Designing a minibinder for a Thalassovita Phd/YefM antitoxin

The target is a type II toxin-antitoxin system Phd/YefM family antitoxin from Thalassovita.

Target sequence: MLENGVLPSSYLRTNLADVLNSVRYAQRRYLITRGSQPVAALVLPHELDVVEELVRKSPAQKEYEYMARMEAWRRASVVARAG

Starting binder: MSRFYIPMFSKNRRIIITLEQDDDGNIYATLYEYEDGEWNPVEEADSKEDVIDLIMDAIDNAQ

Predicted starting complex, target first:
């Protein structure tokens, strides 16, 4: 079930090349899971800089920026649906 | 050549796995560990089986 952004680790094990192609060409990101537990993420190259910056910030700053980003994505989704 | 990243951050370790895929579909991996302000290469893999093992071992160790 790759379409929902969730990638079981067993699927990665048997389909690595197909997974990387979907990231490259379909611009997908994946949460890698073992069972139902998220264990890692597969991200695009430019997103790595964002992850490193987040690790340096305080928990409160991280929460604030996450909420702002989610709100922006929510607004963009509503506009596209209304348009 | 395409690059992909698998960051894994835990309480005790920060690891990034860099995956590279050439035009023929061959996949290479390098595991970097963050230590003292630097990302150091710790392990490399240059075959599909070794890349998969590197990724799965890293996932197991992050638990």
């Amino acid at each position: 079930m790759l379409e929902n952004g969730v990638l079981p680790s067993s699927y990665l094990r048997t389909n690595l090349a197909d997974v990387l192609n979907s990231v490259r060409y379909a611009q997908r990101r994946y949460l890698i899971t073992r069972g139902s537990q998220p264990v890692a993420a597969l991200v695009l190259p430019h997103e790595l800089d964002v992850v490193e910056e987040l690790v340096r910030k305080s928990p409160a700053q991280k929460e604030y920026e996450y909420m702002a980003r989610m709100e922006a994505w929510r607004r963009a989704s509503v506009v596209a649906r209304a348009g | 050549m395409s690059r992909f990243y698998i960051p894994m951050f835990s309480k005790n370790r920060r690891i990034i796995i860099t995956l590279e895929q050439d035009d023929d579909g061959n996949i290479y991996a390098t595991l970097y560990e963050y230590e003292d302000g630097e990302w150091n290469p710790v392990e490399e893999a240059d075959s599909k089986e070794d890349v998969i093992d590197l990724i799965m071992d890293a996932i197991d160790n992050a638990q």

Every structure and outcome here is computed rather than measured, and comes from scoring predicted complexes at the binding interface.

Problem: The starting binder is our baseline, the design to beat. What does M1S do at its N-terminus?

Solution: Predicted binding is essentially unchanged. Neither methionine nor serine keeps a steady contact with the target, so there is little to gain or lose here. Binder I27 slips away from target A17 at no apparent cost. The baseline stays.

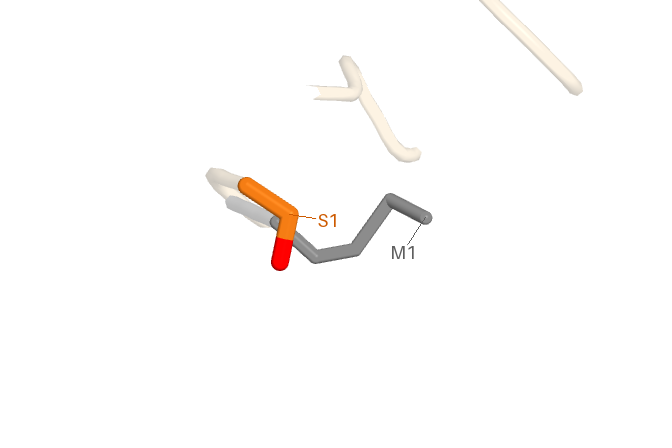
M1S, with no target residue near enough to draw; close-ups show the old side chain in gray, the new one in orange and target residues in blue. Dashes in these pictures mark polar contacts in a single prediction; a bond that most other predictions lack is treated as absent in the text.

Problem: How does Y5R/I59M, in the binder's first strand and its helix, compare?

Solution: It is predicted to bind worse and is dropped. In the baseline, Y5 pairs its backbone with target V43 and rests against P45 and L48, while I59 touches target V39. The mutant has no reliable pose. Arginine may suit that nonpolar patch poorly, though the methionine could also contribute.

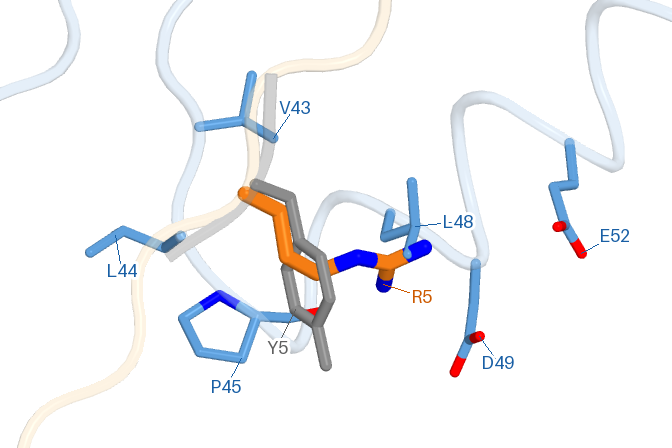
Y5R laid onto the baseline pose, beside target V43, P45 and L48.

Problem: What follows from Q21M in the second strand together with K48E in the helix?

Solution: This mutant is superior by the score and becomes the baseline. Q21 only grazes target A17, L20 and N21, whereas M21 packs against them and R24. A flexible, nonpolar side chain plausibly fits this helical face better. E48 brushes target L16 and A17, where lysine had no steady contact, and binder V51 and I52 now reach L16. Either change may be responsible.

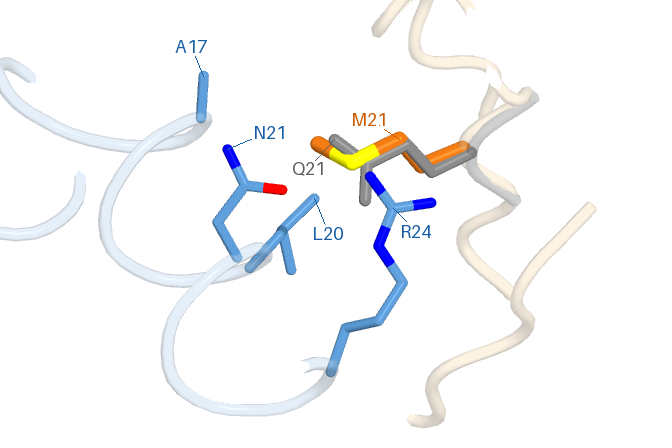
Q21M with target A17, L20, N21 and R24.

Problem: Now take R3K/M8R, in the first strand and the loop after it. What happens?

Solution: Predicted binding is weaker, and we keep the baseline. R3 only skims target P45, and lysine preserves its charge. M8 sits on target A40, a small nonpolar residue with nothing to offer a charged group. That makes M8R the likelier culprit, but the mutant's pose is too uncertain to check.

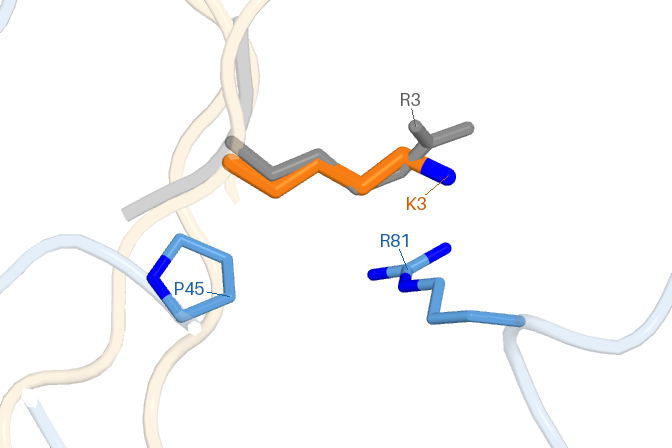
R3K laid onto the baseline pose, near target P45 and R81.

Problem: What should we expect of R14I/M21R/W39Y, all in the binder's strands?

Solution: By the model, it is far less likely to bind, and it is discarded without a dependable pose. R14 and W39 have no steady target contacts, but M21 covers target A17, L20, N21 and R24. Arginine there would bring positive charge beside R24 and onto a partly nonpolar surface. The other two changes might also disturb the binder's fold.

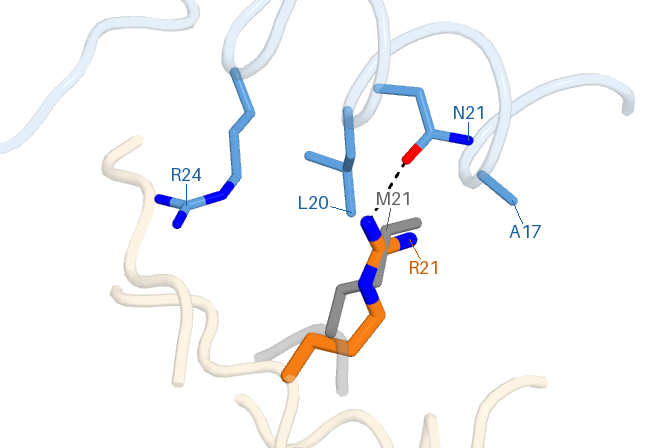
M21R with target A17, L20, N21 and R24.

Problem: E20K/Q63N reverses a charge in the second strand and shortens the last residue. Does it matter?

Solution: The score hardly moves, so the baseline stands. Position 20 makes no lasting contact with either charge. Q63 lightly touches target R34 and V39, and N63 just V39. Both sites appear peripheral.

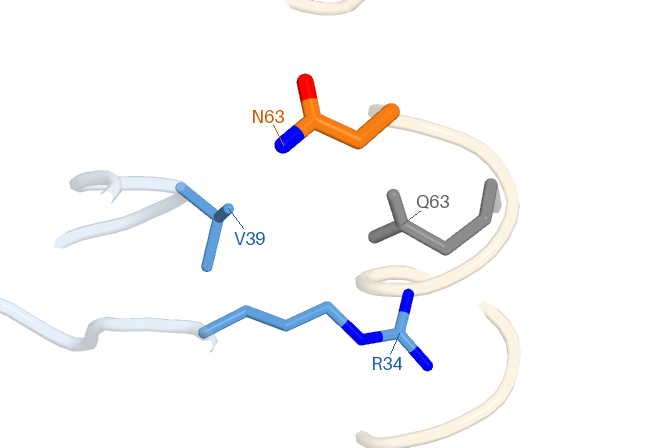
Q63N with target R34 and V39.

Problem: How does the binder fare with I6K/Y32N, in its first and third strands?

Solution: It is inferior by the score and is set aside. I6 packs against target I32 and L42, hydrophobic strand residues that would offer lysine's charge no partner. Y32 has no steady target contact, though it may support the fold. The model cannot place this mutant with confidence, and the blame cannot be divided.

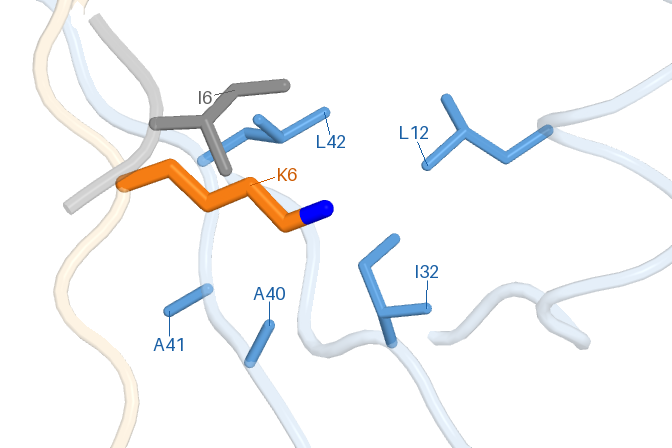
I6K with target L12, I32, A40, A41 and L42.

Problem: What about I16K/M21Q, which puts lysine in the second strand and restores the original glutamine?

Solution: The mutant is predicted to bind worse, with no trustworthy pose, so M21 stays. Glutamine only grazed the target helix earlier, and its return probably forfeits methionine's packing around target L20. Binder I16 has no steady target contact in this baseline, but a lysine there could carry its own cost.

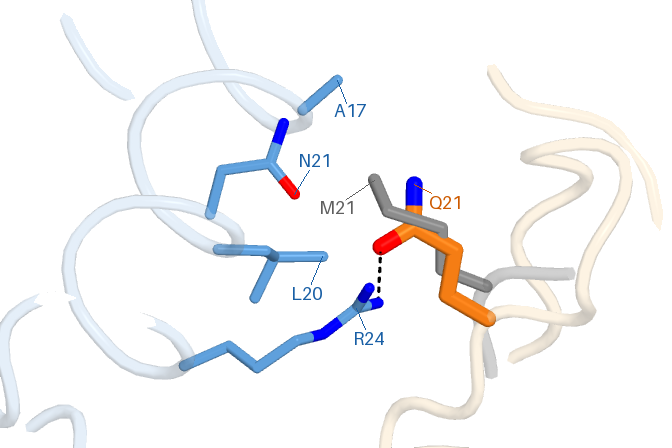
M21Q with target A17, L20, N21 and R24.

Problem: F4W/S10Q enlarges a ring in the first strand and lengthens a loop residue. What is the result?

Solution: Predicted binding weakens, and neither change is kept. F4 nestles against target L20, V23 and R24, while S10 makes no steady contact. Tryptophan may be too bulky for the space that phenylalanine fills, although an uncertain pose and a second change leave this unproven.

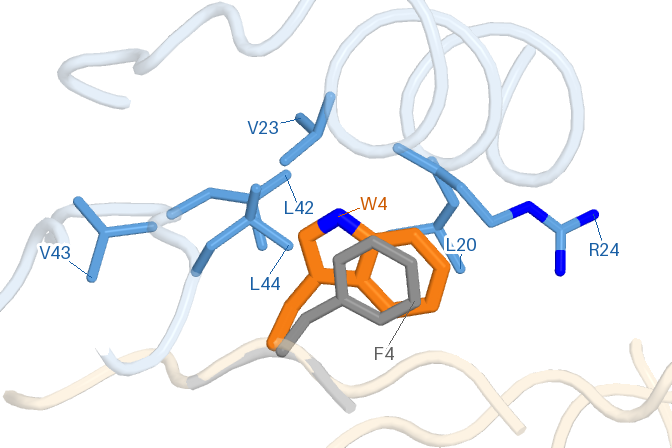
F4W laid onto the baseline pose, among target L20, V23, R24 and L42.

Problem: What does E20S/I52Q do, with a polar residue entering the binder's helix?

Solution: The mutant is level with the baseline by the score and does not replace it. Position 20 again stays clear of the target. Q52 keeps isoleucine's packing on target R13 and L16 and adds a hydrogen bond to the R13 backbone. Binder E48 gains one to the target A17 backbone, while binder L19 loses target L20. These gains and losses may cancel; extra hydrogen bonds need not help, since polar groups give up water to form them.

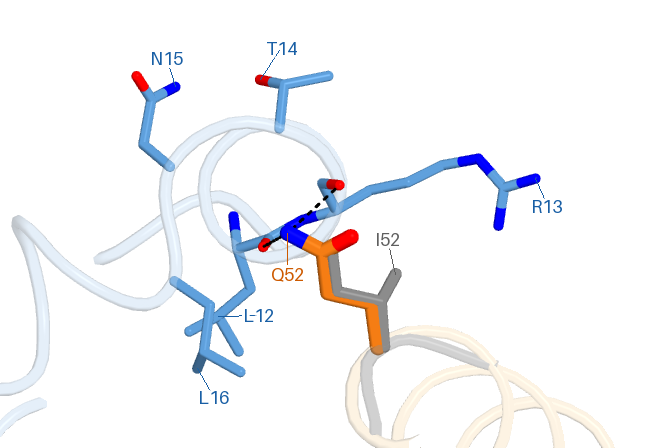
I52Q with target residues L12 through L16.

Problem: Consider M8L alone, one nonpolar loop residue for another. What does it do?

Solution: It is predicted to bind better, and L8 enters the baseline. Both residues pack on target A40, but the pose shifts. Binder P7 gains a backbone hydrogen bond with target A41, F9 reaches target L31, and R3 settles on target P45. Meanwhile, I6 loses target I32 and M21 loses target N21. Leucine's branched, less flexible side chain may help seat this segment along the target's strand.

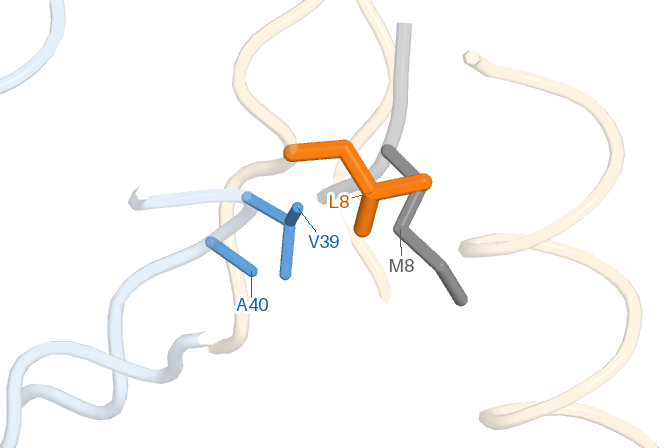
M8L with target V39 and A40.

Problem: F9Y/D60E adds a hydroxyl in the loop and lengthens an acid in the helix. How does it compare?

Solution: The model finds it less likely to bind, so the baseline holds. F9 lies against target L31 and P38 through A41. In a shifted pose, Y9 keeps P38, V39 and the backbone hydrogen bond to V39, but loses L31, A40 and A41, perhaps because its hydroxyl fits poorly there. D60's salt bridge with target R34 dwindles to a faint touch with E60, though binder I59 gains packing on R34. Either loss could matter.

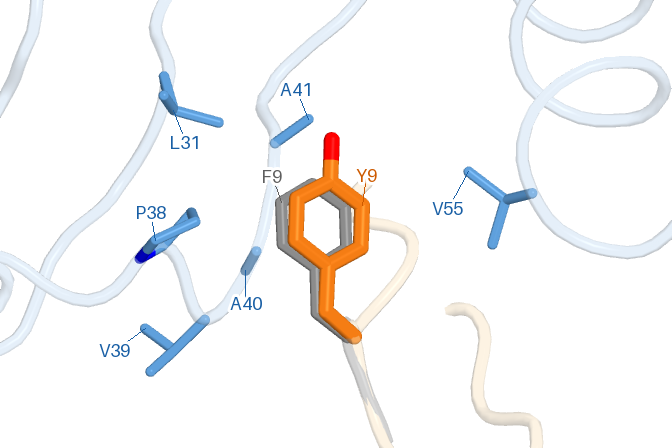
F9Y with target L31, P38, V39, A40 and A41.

Problem: What happens with the single first-strand change I6N?

Solution: Predicted binding is far weaker, no convincing pose emerges, and I6 stays. Here the loss belongs to a single change. Isoleucine packs on target L42 and favors strand structure; asparagine is smaller, polar and a poorer strand former. Together with the earlier I6K mutant, this suggests the position needs hydrophobic bulk.

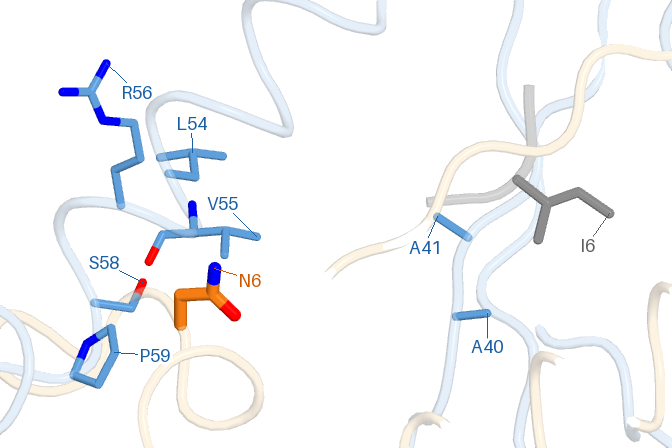
I6N laid onto the baseline pose, with target A40, A41, L54 and V55 among the residues drawn.

Problem: How does N12S/L19I, in a loop and the second strand, turn out?

Solution: It is predicted to bind about as well as the baseline, which we retain. Position 12 has no steady contact either way. Although the pose shifts, I19 rests on target L20 as leucine does, so this contact seems to accept either shape.

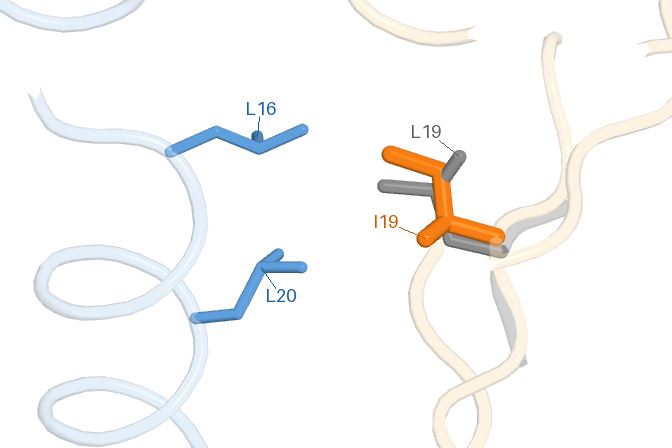
L19I with target L16 and L20.

Problem: What comes of S10D/I59L/A62V, which alters a loop, the helix and the binder's tail?

Solution: Predicted binding is stronger, and all three changes are carried forward. As the pose shifts, L59 gives up isoleucine's packing on target V39 and hydrogen-bonds to target R34 through its backbone. V62 takes over V39, with which alanine had no steady contact. D10, like serine, stays off the target, and binder P7 gains target M70. The larger nonpolar residue at 62 may help anchor the tail, but no change is isolated. D60's salt bridge to R34 disappears, so that bridge seems dispensable.

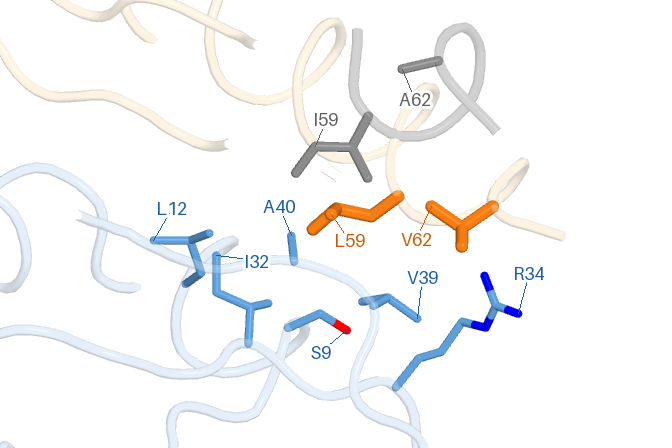
I59L and A62V, with target I32, R34 and V39 among their neighbors.

Problem: What is the effect of L8K/I27V/M56I, spread over a loop, the third strand and the helix?

Solution: The mutant is far inferior by the score and is dropped, its pose unresolved. L8 now only brushes target V39, A40 and Y66, but lysine brings charge to that largely nonpolar area. Valine shortens I27, which packs on target L16, A17 and L20. Isoleucine is less flexible than M56, which lies against target S9 and R13. Any of these could contribute.

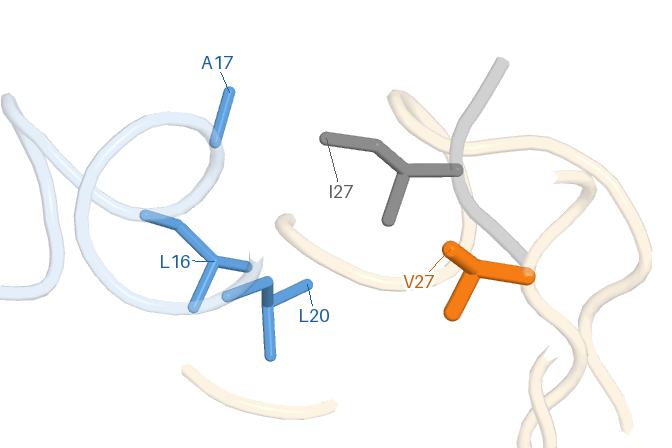
I27V with target L16, A17 and L20.

Problem: M1S returns, paired with S2A at the start of the first strand. What happens this time?

Solution: By the model, this mutant is more likely to bind, and it becomes the baseline. S1 just touches target R24, where methionine had no steady contact. A2 keeps serine's packing on R24 but loses its hydrogen bond, so the contacts do not readily explain the gain. M1S alone made little difference earlier, which points toward S2A, although that was in a different baseline.

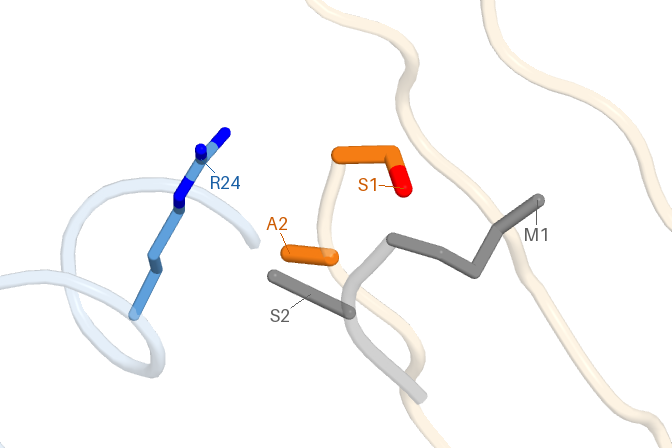
S2A and M1S with target R24.

This last baseline is the best design overall. It carries M1S/S2A/M8L/S10D/Q21M/K48E/I59L/A62V, has a confidently modelled interface, and is predicted to bind far better than the starting binder.

Final binder: SARFYIPLFDKNRRIIITLEMDDDGNIYATLYEYEDGEWNPVEEADSEEDVIDLIMDALDNVQ

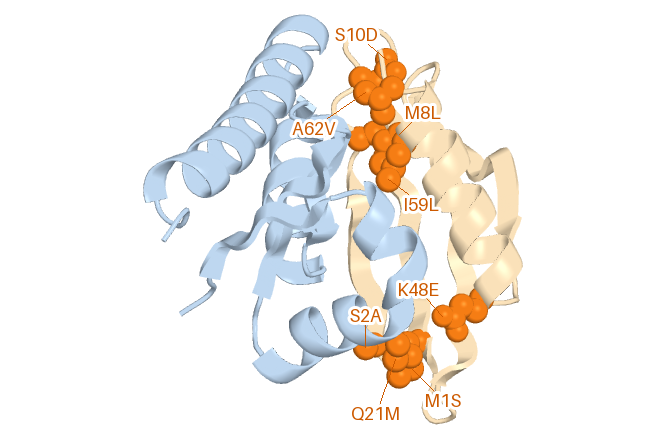
The final complex, with the target in pale blue, the binder in pale orange and side chains that differ from the start as orange spheres.

What does this target want? The predictions favor a binder segment running along its strand, with backbone hydrogen bonds from binder Y5, P7 and F9 to target V43, A41 and V39. Largely nonpolar side chains line that segment: F4 against target L20, V23, R24 and L44, Y5 against P45 and L48, I6 on L42, L8 on A40, and F9 around L31 and P38 through A41. The clearest evidence is for isoleucine over asparagine at position 6 and leucine over methionine at 8.

Over the target's helical surface from S9 to N21, the predictions favor packing by binder M21, I27, I55 and M56, with leucine or isoleucine at 19 and isoleucine or glutamine at 52. At the binder's far end, L59 and V62 cover target I32 and V39, and the backbones of L59 and D60 hydrogen-bond to target R34. Binder positions 12, 20 and 63 appear tolerant.

The predictions argue against a polar residue at binder position 6. More tentatively, since these changes came with others, they disfavor positive charge at 5, 8 and 21, larger aromatics at 4 and 9, and a shorter side chain at 27. Overall, they favor well-fitted nonpolar packing and backbone pairing over additional polar side-chain bonds.